# Nanobody substitutions against a DsrE family protein

The target is a DsrE family protein from a Nitrospirota bacterium: MSKTIAILLSTTPYSFENTHTAAKIAEAALSKGHEVTIFASGDGVHNFTKGQKAKGIPNASDVFSKLIEKGLSVELCGTCLVFRGIKEDTQLDGANPSTLKKLFEITKKSDVFINLGI

The starting nanobody, numbered sequentially along its chain: QVQLVESGGRLVQTGGSLRLSCAASGDTRRILVMGWFRQAPGKEREFVAAIMWRNGDTYYADSVAGRFTISRDNAKNTVALQMNSLKPEDTAIYYCAAIVSGGIRRPANYWGQGTQVTVSS

Predicted complex (target, then binder):
């Protein structure tokens, strides 16, 4: 039976393992036919910007871009983007500016809610 | 489990002000977001305002921006909604809501029972 999984991601790529954890959970759940949404808040919005060039570790933007192609839903806290000066044209295709109203809806409808933050 | 109790709803005149309060109890260390929703008769429940518990960032529906202010007191685990320049269309039952971490096999959303706000012409 398909489940709906919500992940709140609030930490930056490359400084915390949470990006890797979120990606692995999303990949596994999507492969099993579950619905997965990542809501990015705070510094977590940085996981979804274009043009990242990681050395020696997976590139976060490439990893999430491929997961979006596989059905991952990505919601980005819009105020968090504005506070950080992140423009719409630098965000990954398929990642959507979003709101805390949407976060309440996502968590209400989810079967599993996972918080990946500090 | 988190329990939410609203207070402060009452009848006020158009143009008036009112302050709502919501006290959280129980497992409050896991609170991530607190906020307010409202439901007018015959309408769906709609978002009003929310505050990120840790950093204090606030978010408002367009219909209340500039008139309402959400604030928090982390020490008392309370959130308040200061409502100014009230209009008849603000008449509703106002519900306190929270998003809580650690929701595997537990609800992530918690809701109060609501407090009635009535704005007369």
């Amino acid at each position: 039976m398909s489940k709906t999984i919500a992940i709140l991601l609030s930490t930056t790529p490359y400084s915390f393992e949470n990006t890797h954890t979120a990606a692995k959970i999303a990949e596994a759940a999507l492969s099993k036919g579950h619905e997965v949404t990542i809501f990015a808040s705070g510094d977590g919005v940085h996981n979804f910007t274009k043009g990242q060039k990681a050395k020696g570790i997976p590139n976060a933007s490439d990893v999430f871009s491929k997961l979006i192609e596989k059905g991952l839903s990505v919601e980005l806290c819009g105020t968090c983007l504005v506070f950080r000066g992140i423009k719409e044209d630098t965000q990954l295709d398929g990642a959507n500016p979003s709101t805390l109203k949407k976060l309440f809806e996502i968590t209400k409808k989810s079967d599993v809610f996972i918080n990946l933050g500090i | 489990q988190v329990q939410l109790v609203e207070s402060g709803g009452r009848l006020v005149q158009t143009g008036g002000s009112l302050r709502l309060s919501c006290a959280a109890s129980g497992d409050t260390r896991r609170i991530l977001v607190m906020g307010w929703f409202r439901q007018a008769p015959g309408k769906e429940r709609e978002f009003v305002a929310a505050i990120m518990w840790r950093n204090g960032d606030t978010y408002y529906a367009d219909s209340v921006a500039g008139r309402f202010t959400i604030s928090r007191d982390n020490a008392k685990n309370t959130v308040a909604l200061q409502m100014n320049s009230l209009k008849p269309e603000d008449t509703a039952i106002y519900y306190c809501a929270a998003i809580v971490s650690g929701g595997i096999r537990r609800p992530a959303n918690y809701w109060g029972q609501g407090t009635q706000v009535t704005v007369s012409s």

Nothing here is measured: every structure and every effect on binding is a computed prediction.

1. Do G35R and I99L reduce the binder's affinity? Yes, predicted affinity drops sharply, and the variant has no reliable pose. The binder's G35 (CDR1) grazes target F104, while I99 (CDR3) rests against target L103, F104 and F113. Arginine may be too bulky here, or leucine the wrong shape; the pair cannot tell us which.

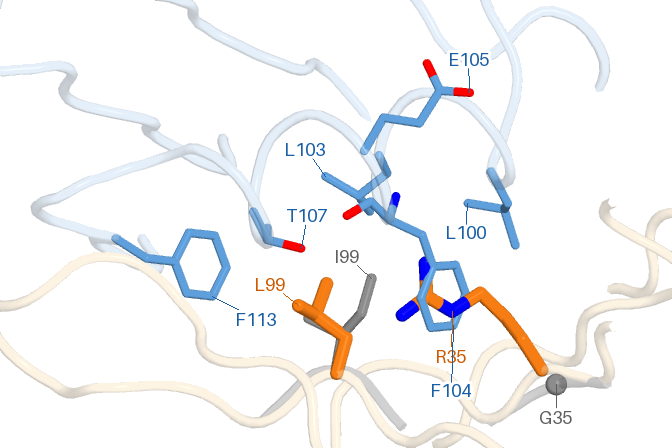
G35R and I99L laid onto the earlier design's pose near target L103, F104 and F113, with old side chains gray, new ones orange and target residues blue. These views use one predicted model apiece and draw its polar contacts as dashes; the text goes by what most predictions agree on, which may be fewer bonds.

2. Do S101Q and P107A enhance affinity over the working design? Yes, predicted binding improves, and both carry forward. In CDR3, Q101 only brushes target F113 and N115, as serine did, but A107 packs against F113, where proline had no lasting contact. The binder's I99 also shifts from target F113 to T107. Removing proline may let the loop settle differently.

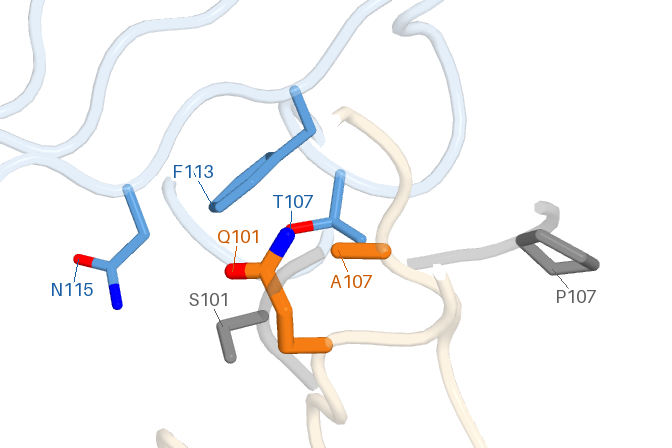
S101Q and P107A beside target T107, F113 and N115.

3. How does the Y59V, N109L variant stack up? Behind the working design in predicted binding. In CDR2, valine keeps tyrosine's contacts with target T99 and L100, though with less surface to offer. In CDR3, leucine touches target F104 but gives up asparagine's hydrogen bond to that residue's backbone and its packing on target T107. Either change could be costly.

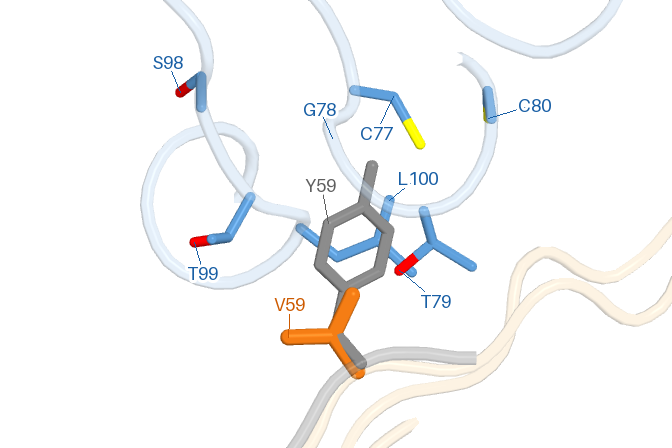
Y59V near target T79, T99 and L100.

4. Are I104P and R105L bad news for binding? No, computed binding rises, and both join the working design. The binder's P104 grazes target F113, much as isoleucine did. L105 keeps the main-chain hydrogen bond to F113 and adds packing on V112 and I114 in the same target strand, a greasy surface that plausibly suits leucine. The binder's Q101 also gains a hydrogen bond to F113's backbone.

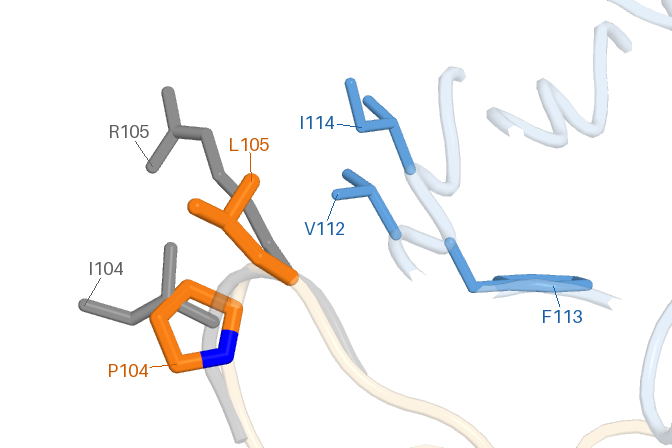
I104P and R105L along target V112, F113 and I114.

5. Do M52Q and P104Y lower affinity? Yes, modelled affinity decreases. In CDR2, M52 lies against target S41 and L100, whereas glutamine hydrogen-bonds to S41 and leaves L100. The binder's Y104 loses proline's light touch on target F113. The new polar bond may not repay the lost hydrophobic contact, or CDR3 may miss proline's rigidity.

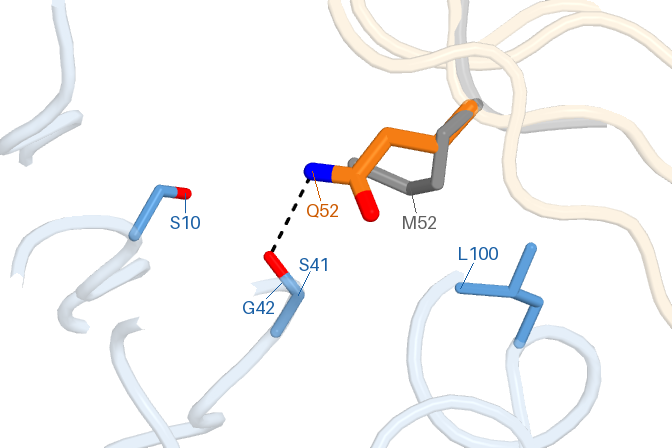
M52Q near target S41 and L100.

6. Does the L32P, A107S variant bind more tightly? No, its predicted binding is greatly diminished, with no dependable pose. The binder's L32 (CDR1) and A107 both pack against target F113. Proline restricts the backbone and serine adds polarity, so either could disturb the nonpolar cover over that ring.

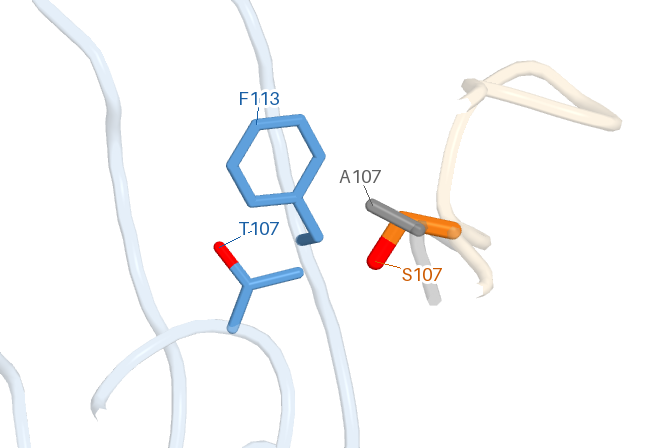
A107S beside target T107 and F113.

7. How does the A50G, I99E variant compare? Far behind in predicted binding, and its placement is uncertain. The binder's A50 (CDR2) touches target L100, and I99 sits on L103, F104 and T107 of the target helix. Glycine removes a methyl group, while glutamate brings charge to a largely hydrophobic patch. Both are plausible liabilities.

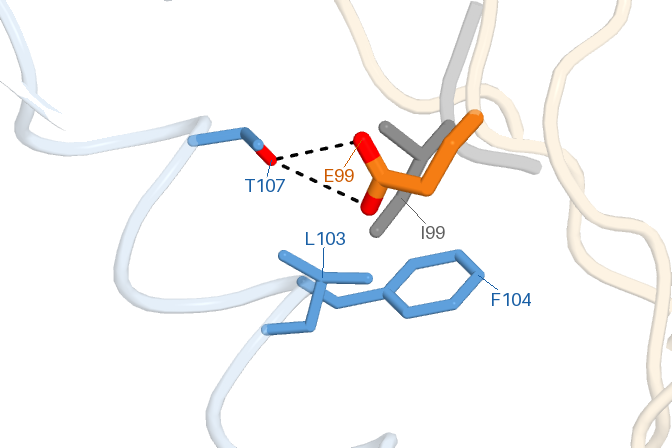
I99E at target L103, F104 and T107.

8. Do R54I and I99P spell trouble? Yes, predicted binding suffers badly. In CDR2, R54 only skims target I118, and isoleucine finds no stable contact. The binder's P99 keeps target F104 and T107 but no longer reaches L103. Losing that reach may matter, even though the binder's L32 picks up target L8.

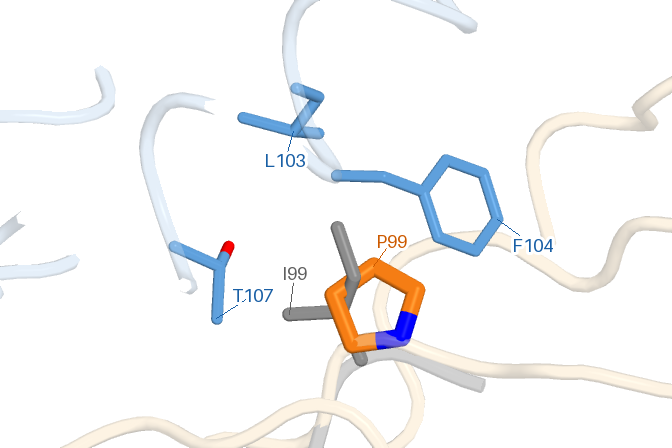
I99P at target L103, F104 and T107.

9. Do D57E and L105Y weaken binding? No, predicted affinity increases, and both are kept. In CDR2, D57 touches target C80; the longer glutamate instead packs on target F83 and forms a salt bridge with R84. The binder's Y105 retains the backbone bond to target F113 and the packing on I114, but releases V112. The salt bridge is an appealing explanation, though neither substitution is tested alone.

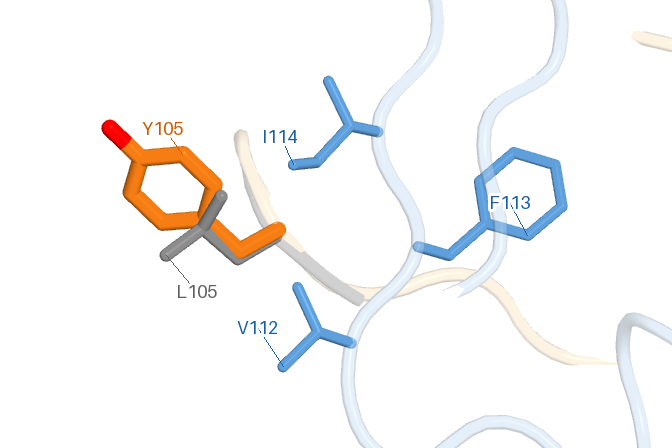
L105Y beside target V112, F113 and I114.

10. Do A98Y and I99Y strengthen binding? No, computed binding is much weaker, and no trustworthy pose emerges. In CDR3, A98 just touches target F104, next to I99's seat on the same helix. Adjacent tyrosines probably demand more room than this spot offers.

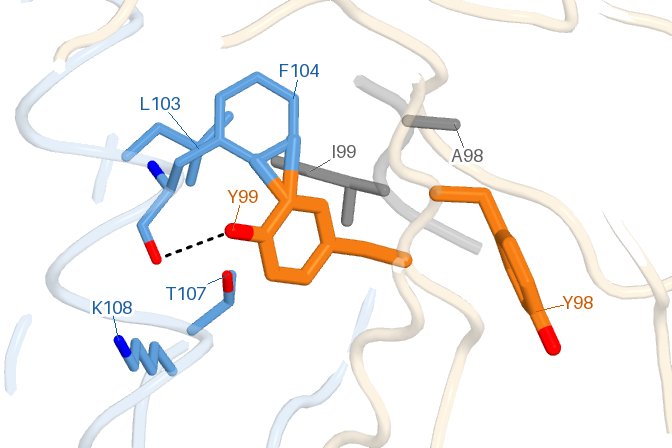
A98Y and I99Y near target L103, F104, T107 and K108.

11. Where does the L32S, A98M variant stand? Far below the working design in predicted affinity. The binder's S32 swaps leucine's packing on target F113 for a hydrogen bond to N115, while M98, like alanine, only grazes target F104. Despite some gains elsewhere, the binder's R106 loses its backbone bond to F113, and N109 its packing on target F104 and T107. That suggests a less favorable seating of CDR3.

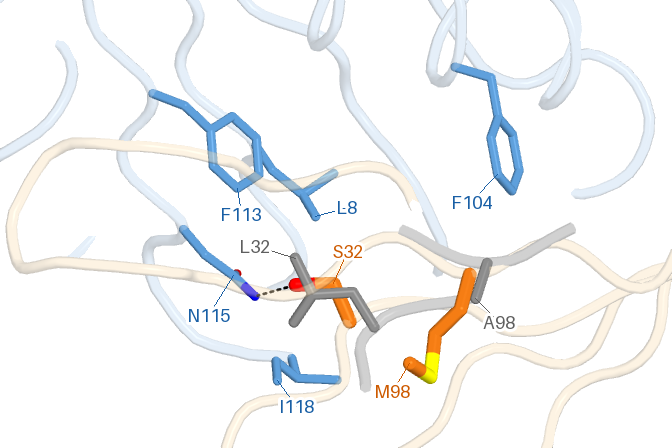
L32S and A98M near target F104, F113 and N115.

12. Are V33P and I99P bad for binding? Yes, predicted binding falls steeply. In CDR1, P33 keeps valine's contact with target F104 and adds L103, which the binder's P99 again gives up. The binder's Y59 also loses target C77 and C80. Covering L103 from another position seems insufficient, and the prolines may strain their loops.

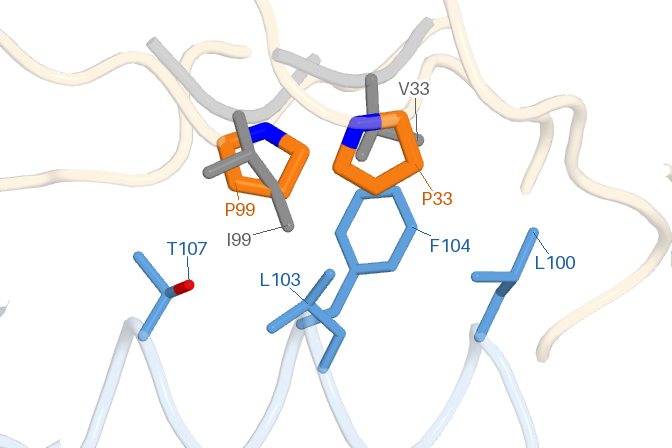
V33P and I99P near target L100, L103, F104 and T107.

13. Do T58K and N109L cost affinity? Yes, predicted affinity decreases. Position 58 in CDR2 is peripheral: threonine brushes target T79 and F83, lysine only T79. The binder's L109 packs on target F104 and K108 but, as in round 3, loses T107 and the hydrogen bond to F104's backbone. The repeat suggests that asparagine's amide is useful.

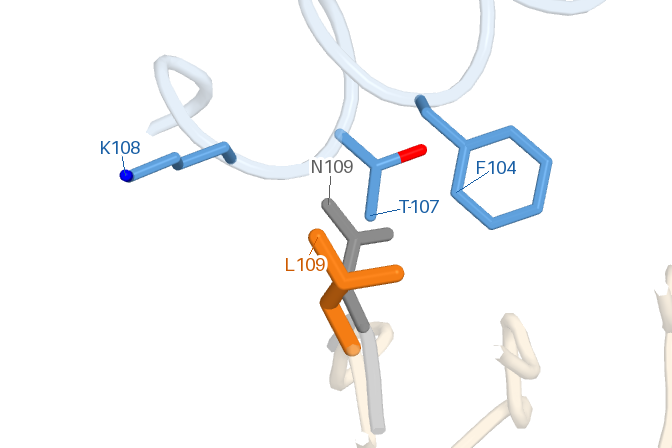
N109L beside target F104, T107 and K108.

14. Do N55F and Y59W improve on the working design? No, modelled binding is diminished. In CDR2, N55 skims target G42, and phenylalanine finds no steady partner. The binder's W59 keeps target T79 and L100 but trades C77 and C80 for G78 and T99. Tryptophan may fit less well than tyrosine, or F55 may leave a hydrophobic ring exposed.

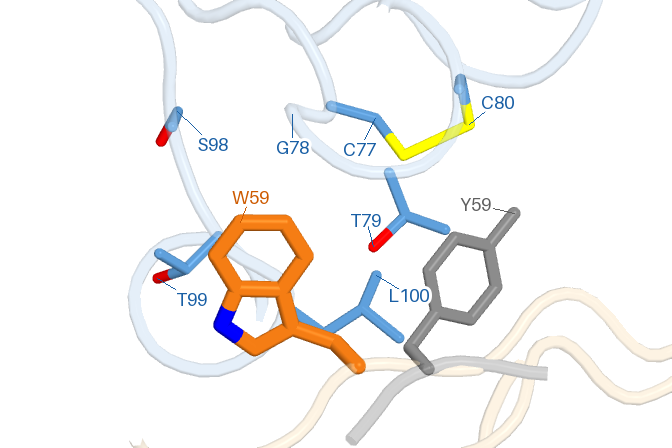
Y59W among target C77, G78, T79, C80, T99 and L100.

15. How does the Y105F, R106W variant measure up? Roughly level in predicted binding, so the working design stays. Both binder positions keep their backbone hydrogen bonds to target F113, and F105 packs on target I114 as tyrosine does. Main-chain bonds can survive side-chain swaps, and the tyrosine hydroxyl appears dispensable.

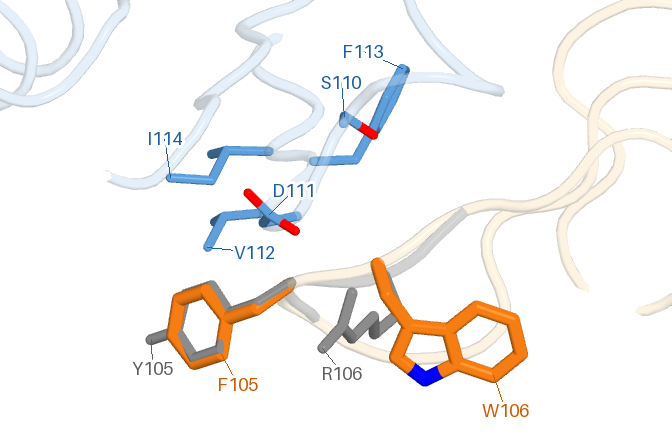
Y105F and R106W along target V112, F113 and I114.

16. Are M52I and Y105L bad news? Yes, predicted binding suffers. The binder's I52 packs on target L100, which methionine now only grazes along with S41. L105 regains target V112 while holding I114 and the backbone bond to F113. These contacts do not explain the decline, though it fits a preference for an aromatic at binder position 105.

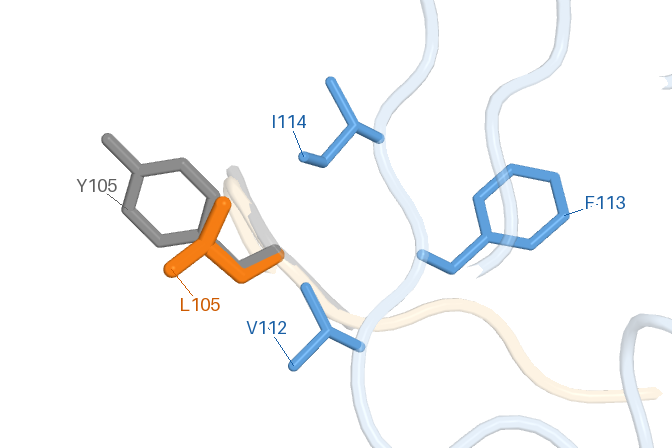
Y105L beside target V112, F113 and I114.

The best design overall comes from round 9 and carries D57E, S101Q, I104P, R105Y and P107A. Its interface is modelled with confidence, and it is predicted to bind far better than the start: QVQLVESGGRLVQTGGSLRLSCAASGDTRRILVMGWFRQAPGKEREFVAAIMWRNGETYYADSVAGRFTISRDNAKNTVALQMNSLKPEDTAIYYCAAIVQGGPYRAANYWGQGTQVTVSS

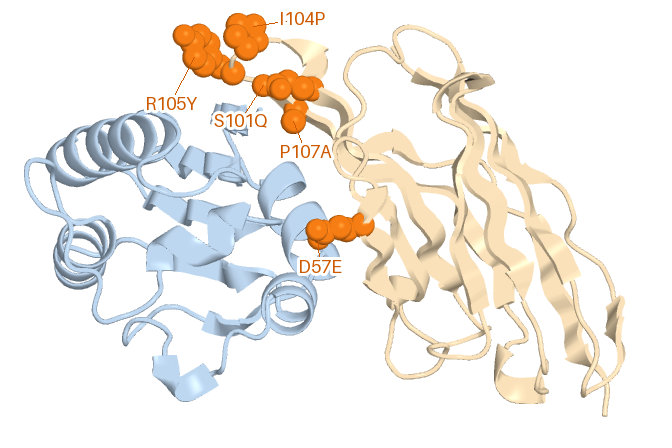
The final complex, with the target pale blue, the binder pale orange and side chains that differ from the start as orange spheres.

So what does this target want? The predictions favor hydrophobic cover for the helix bearing target L100, K101, L103 and F104, supplied by binder V33, F37, F47, A97 and I99. Binder N109 adds a hydrogen bond to that helix's backbone. On the target strand, they favor backbone bonds from binder positions 105 and 106 to F113, nonpolar L32 and A107 against its ring, and tyrosine or phenylalanine at 105 against target I114. In CDR2, they favor Y59 across target C77, T79, C80 and L100, and glutamate at 57 reaching target R84.

The predictions argue most strongly against replacing binder I99 or L32, since every variant doing so falls far behind. Leucine at 109 and replacements for M52 or Y59 also accompany weaker predicted binding. Because all substitutions come in pairs, these preferences for individual positions remain inferences.